Researcher: A phenylalanine on a proline-flanked loop stands out at this site on a type 11 methyltransferase from candidate phyla bacteria.

The target is: MNIKTQLRFLDPKEILATSGIQKGETVADFGCGNGFYPVAAALMVGNEGQVYAIDVKAEALEATVSAAKHEGLSNIYTVRHDLELPGVKINDNSCDVVILSGILHLSKLQKNVLKETYRVLKTGGRIIAIEWKKEKLPFGPNINDRISEQQMNDMLTKSGFRLQGEMPADTFHYALIYIK

The starting minibinder is: MKTIEIIKLSDDEEAVIIDNGDLITAKYVRKSTGKILILELYWPEDEDEEEVEDPVKIYDGNGTLLEDQDLVDEYIEDFSDIILEYFRRLQRR

A model of the two together, with the target as the first chain:
Amino acid sequence: MNIKTQLRFLDPKEILATSGIQKGETVADFGCGNGFYPVAAALMVGNEGQVYAIDVKAEALEATVSAAKHEGLSNIYTVRHDLELPGVKINDNSCDVVILSGILHLSKLQKNVLKETYRVLKTGGRIIAIEWKKEKLPFGPNINDRISEQQMNDMLTKSGFRLQGEMPADTFHYALIYIK
Amino acid sequence: MKTIEIIKLSDDEEAVIIDNGDLITAKYVRKSTGKILILELYWPEDEDEEEVEDPVKIYDGNGTLLEDQDLVDEYIEDFSDIILEYFRRLQRR
């Protein structure tokens, strides 16, 4: 039996489609990587909205700019910043949404990342948290670095966020929405 | 060869995926420096195949297996993003 034909891999657009992101909103992607989520978000918010793509790696920002250019997008703004440090160049209470996709399992100072998340989010603003399931998978981060759904909920509620619900995810990931 | 996919990450970076069903090879290249990394993922299509203990191996451009676990873990992060995009593209076809 071919086990790969039963797997589901959600496109970032598909994940974000259930998130409630609206045209005109401001979204920040903390740890933008190759730009898949910033591009998806930028398409959803349209020209009247904007996306901040944040990463510590210059190559991640370069890849994000390239992806935006390929899609003809002009509403993605890159910011080079170590999110374990305060002071990312985004105003207090200015974002409708912060995407935390695959960044928290990389961080040794998750509390600091979440403090910046709280600062930049508007009251009533949302976190979209996407992470690898904490189980044995054929690839992805080391299982010891993975964050279970219970660990995610403990961390985010201690940081002042409330669980709003689950989003459809794929075979390898879970996706949760939190509200400030 | 079952599938070949080129994922362009930027003007300077790309990865070539060769998917032979049971083995996925991803060759990453940074053009400006000539840096090459090669990931091999053994992931059999048949559920009856015996599970391997170390399904992911990463080689440098000389073909040398990387054994520094901190470095391997870092590159697994980068390659996982690429492999996920590869599978998303297959599902869109």

Modeller: That is target F139, which lies against binder W43 and L84. All structures and binding effects here are computed, not measured. Each step makes substitutions in the parent, the best binder so far.

Researcher: Take D22E, S80N and R88K. D22 has no steady contact, S80 meets target W132, F139 and G140, and R88 lies along target F9 through P12. Would I regret ordering this?

Modeller: Probably; predicted binding gets much worse. E22 stays free, N80 loses target F139, and K88 keeps only F9 and D11. Either loss could contribute.

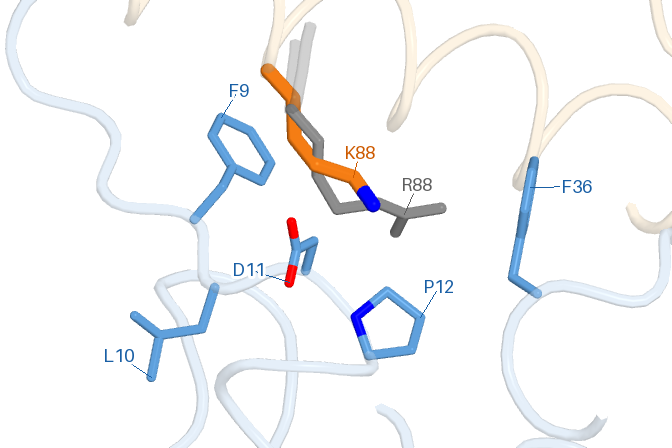
R88K beside target F9, L10, D11 and P12, with the old side chain gray, the new orange and the target blue. Only one of the repeated predictions is pictured each time, with dashes for its possible hydrogen bonds; only those that persist from model to model count as bonds in the text.

Researcher: Next, E47D and L84F. E47 touches target M1 and I3, and L84 sits among target F9, W132, F139 and H173. Is this neutral?

Modeller: No, it's predicted to be beneficial, and becomes the parent. D47 lets go, while F84 trades target W132 for L10 and F172. The ring plausibly fills this aromatic pocket better, though its effect isn't isolated.

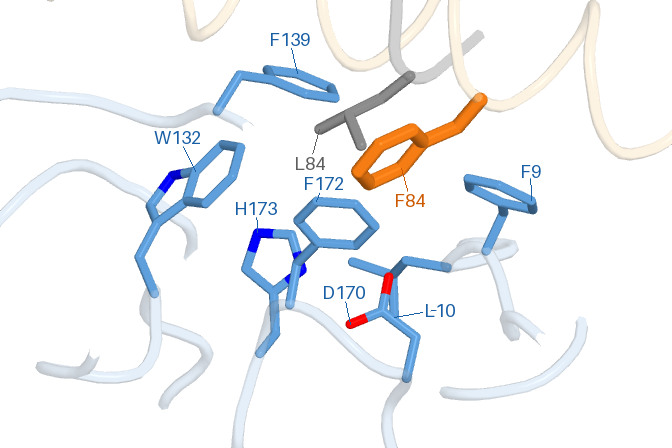
L84F among target F9, L10, W132, F139, F172 and H173.

Researcher: Consider E45D, E77D and F84I. E45 grazes the target's N-terminus, E77 hydrogen-bonds to target H105 and W132, and F84 occupies that pocket. With only these differences, would binding stay the same?

Modeller: No, it's expected to fall sharply. D45 touches target N2, D77 loses W132, and I84 gives up L10 and H173 while gaining W132. Shorter side chains at 77 and 84 may fit less well.

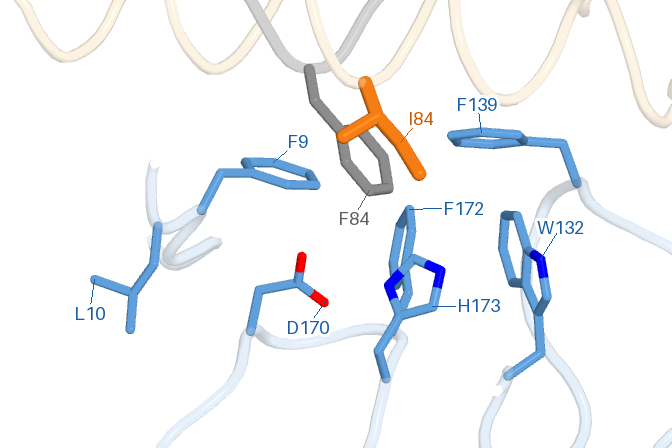
F84I among target F9, L10, W132, F139 and H173.

Researcher: What about R30Y, D46Y and D73A? R30 pairs with target E59 and E62, D46 is free, and D73 meets target P141 and N142, near D145. Stronger or weaker?

Modeller: Weaker, the predictions suggest. Y30 rests on target E59 without salt bridges, Y46 reaches M1 and N2, and A73 only brushes L106. Lost polar bonds may outweigh any relief from repulsion by target D145.

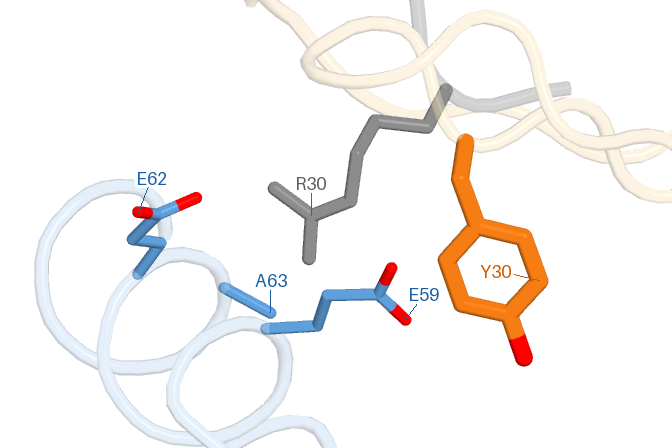
R30Y beside target E59, E62 and A63.

Researcher: Now E45K and D81E. E45 skims target N2 through K4, and D81 rests on target F36. Would ordering this give me a better binder?

Modeller: No, a roughly equivalent one in the predictions, so the parent stays. K45 makes no lasting contact and E81 still meets target F36, so little seems to change.

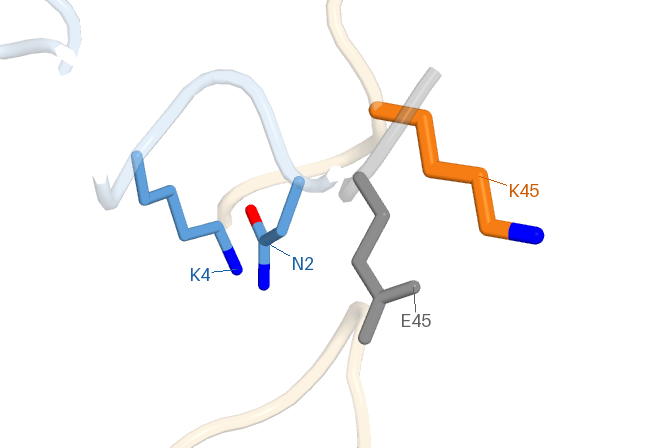
E45K near target N2 and K4.

Researcher: Take K35R, E45G and F87R. K35 pairs with target E59, E45 hardly engages, and F87 lies against target K4 and F9. Would I regret these?

Modeller: Probably; predicted binding is far worse, with no reliable placement of the binder. Replacing a ring with a positive charge beside target K4 could hurt, but there are no trustworthy contacts to check.

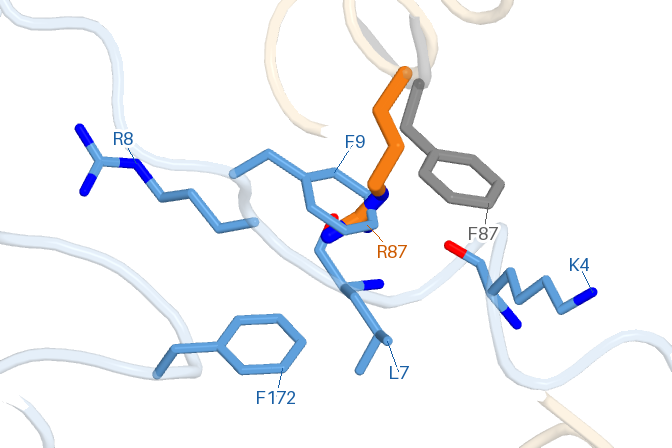
F87R, laid onto the earlier design's pose, near target K4, L7 and F9.

Researcher: Then E13R, R30L and K35R. E13 touches target A63, while R30 and K35 both pair with target E59. Is that neutral?

Modeller: No, it's predicted to be very detrimental. The binding mode is again uncertain. Leucine cannot form R30's salt bridges, which is one possible cause.

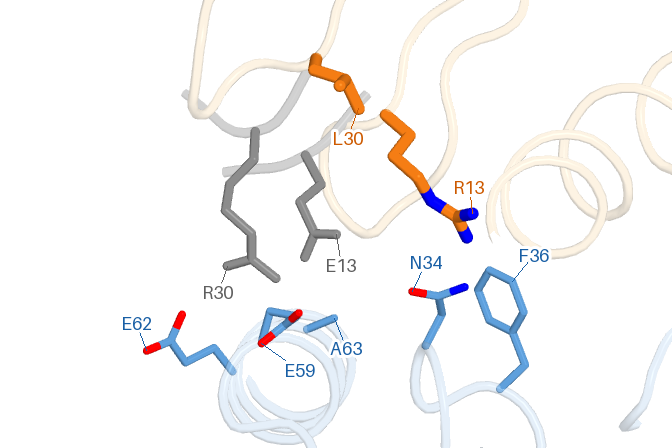
E13R and R30L near target E59, E62 and A63.

Researcher: Suppose only K35R and R88Y differ. K35 pairs with target E59; R88 pairs with target D11 and hydrogen-bonds to the L10 backbone. Would binding hold?

Modeller: No, it's expected to drop steeply, with no dependable pose. Tyrosine lacks the charge to complement target D11. K35R has accompanied each of these uncertain poses, so it is also suspect despite keeping its charge.

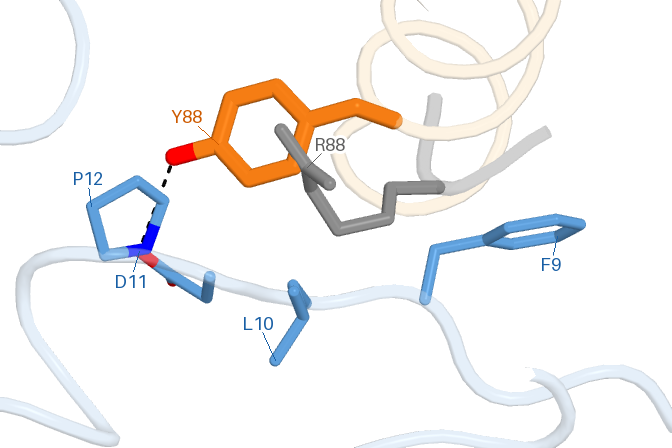
R88Y near target F9, L10 and D11.

Researcher: How about D78E and R88L? D78 has a backbone hydrogen bond with target N34, and R88 holds target L10 and D11. Stronger or weaker?

Modeller: Much weaker, as modelled. E78 pairs with target K57, while L88 touches F9, L10 and D11 without polar bonds. Since lysine and tyrosine also appeared in poor variants, arginine's combination of reach, charge and hydrogen bonding may matter.

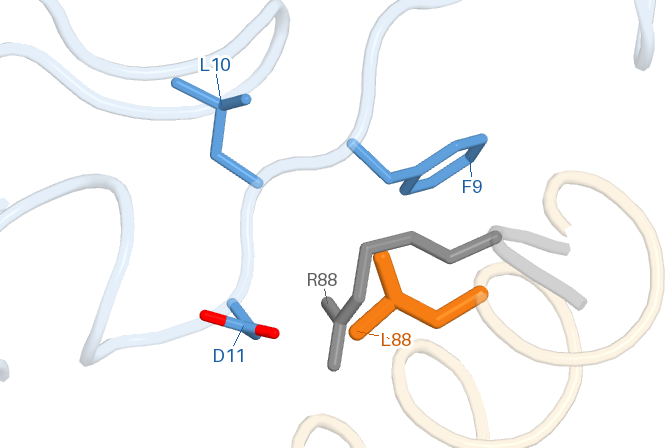
R88L against target F9, L10 and D11.

Researcher: Next, W43I and E77D. W43 spans target K4, L7, F9, P138, F139 and F172; E77 bonds to target H105 and W132. Would this be a better binder?

Modeller: No, a far worse one by prediction. I43 retains only target K4 and P138, while D77 keeps both hydrogen bonds this time. Losing the broad indole surface is the likelier cause, though E77D may contribute.

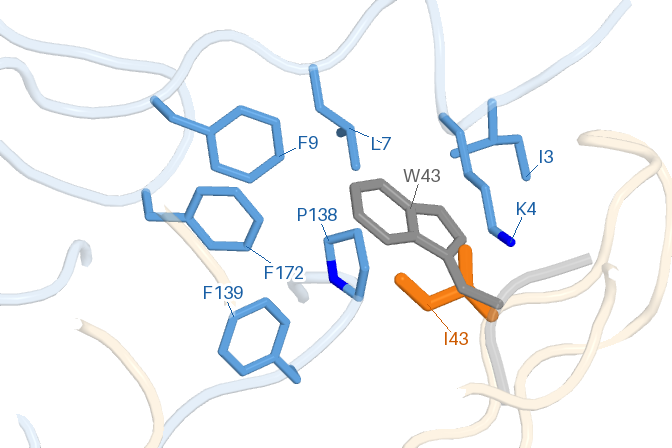
W43I among target K4, L7, F9, P138, F139 and F172.

Researcher: Consider E77M, S80H and F87W. E77 bonds to target H105 and W132, S80 touches W132, and F87 meets target K4 and F9. Would I regret ordering them?

Modeller: Probably; computed binding is much worse. M77 keeps contact but loses the hydrogen bonds, H80 adds target F139, and W87 keeps only F9. Extra bulk apparently cannot replace the polar fit.

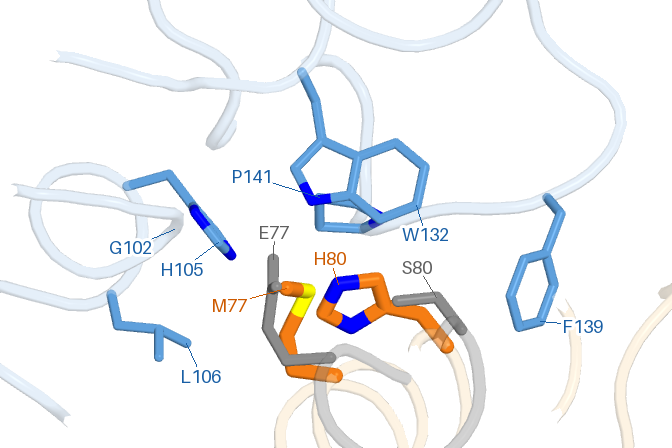
E77M and S80H near target H105, W132, F139 and P141.

Researcher: Now L9S, D11L and R30K. Binder L9 touches target F36, binder D11 grazes target H70, and R30 bridges target E59 and E62. A neutral change?

Modeller: No, a strongly detrimental one in the model. S9 still meets target F36 and L11 reaches S66 and H70, but K30 forms neither salt bridge. Arginine's forked tip may be better at spanning two acids.

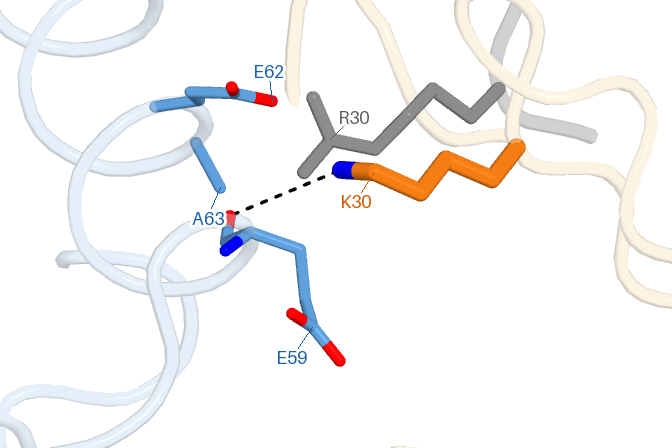
R30K beside target E59, E62 and A63.

Researcher: Take D47W, Q69K and D81K. D47 is free, Q69 brushes target N142, and D81 rests on target F36. With just these, would binding stay the same?

Modeller: No, it's predicted to increase, making this the parent. W47 lies along target K136, L137 and P138, K69 is free, and K81 meets F36 and Y37. The indole and lysine's long chain plausibly cover more nonpolar surface, though the credit can't be divided.

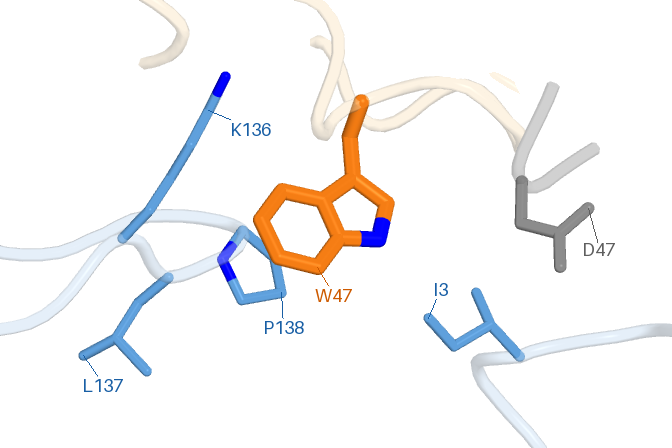
D47W beside target K136, L137 and P138, with the old binder laid onto the new pose.

Researcher: What about E13D and D22V? E13 touches target A63, and D22 barely reaches target K4. Stronger or weaker?

Modeller: Neither; predicted binding is about equivalent, and the parent stays. D13 skims target A63 and S66, and V22 still just grazes K4. Both positions seem peripheral.

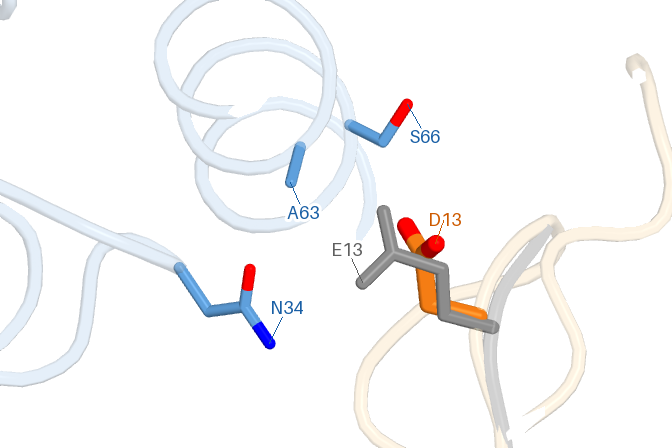
E13D near target A63 and S66.

Researcher: Then S10K, L71M and Q91R. S10 meets target S66 and H70, L71 grazes target K57, and Q91 touches target F9 and bonds to the L7 backbone. Would I get a better binder?

Modeller: No, one predicted to be far worse. K10 swaps target H70 for A67, M71 is free, and R91 keeps the hydrogen bond but loses F9. Longer side chains may disturb the fit, though these contacts hardly explain so large a drop.

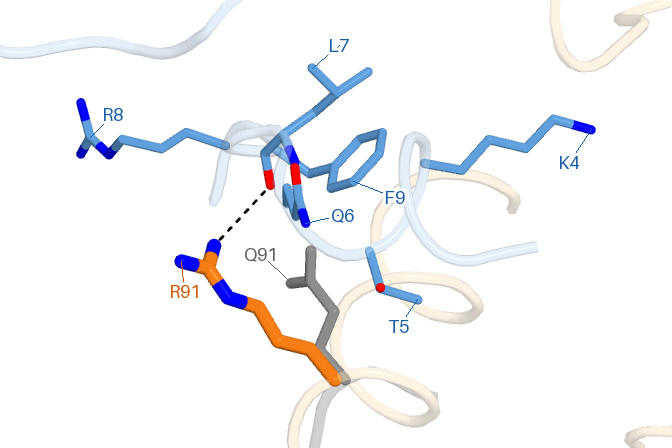
Q91R near target L7, R8 and F9.

Researcher: Which design comes out best?

Modeller: The parent carrying E47W, Q69K, D81K and L84F relative to the start. It is predicted to bind far better than the starting design, with a confidently modelled interface.

Its sequence is: MKTIEIIKLSDDEEAVIIDNGDLITAKYVRKSTGKILILELYWPEDWDEEEVEDPVKIYDGNGTLLEDKDLVDEYIEDFSKIIFEYFRRLQRR

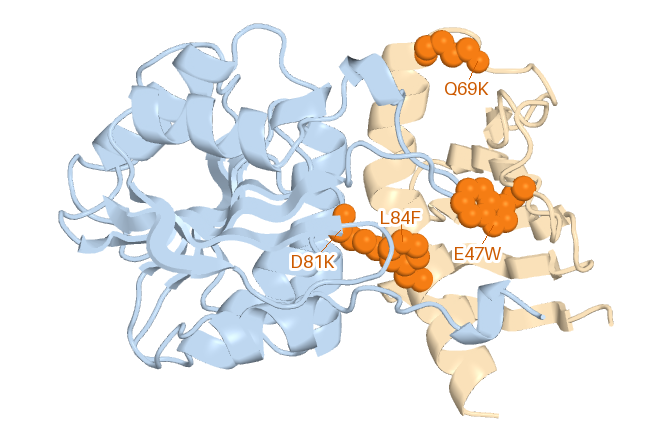
The final complex, with the target pale blue, the binder pale orange and side chains that differ from the start as orange spheres.

Researcher: So what does this target want?

Modeller: The predictions favor aromatic binder residues around target F9, F139 and F172: W43 and F84, with F87 alongside. They also favor W47 along the target's K136 to P138 loop and K81 against its F36 and Y37.

Around that core, they favor binder R88 for target D11, R30 and K35 for target E59 and E62, and E77 for target H105 and W132. Binder positions 22 and 45 look more forgiving.

Avoid shrinking the core rings, removing those polar bonds, or assuming that lysine and arginine are interchangeable. Substitutions always came in groups, so each single-position preference remains an inference.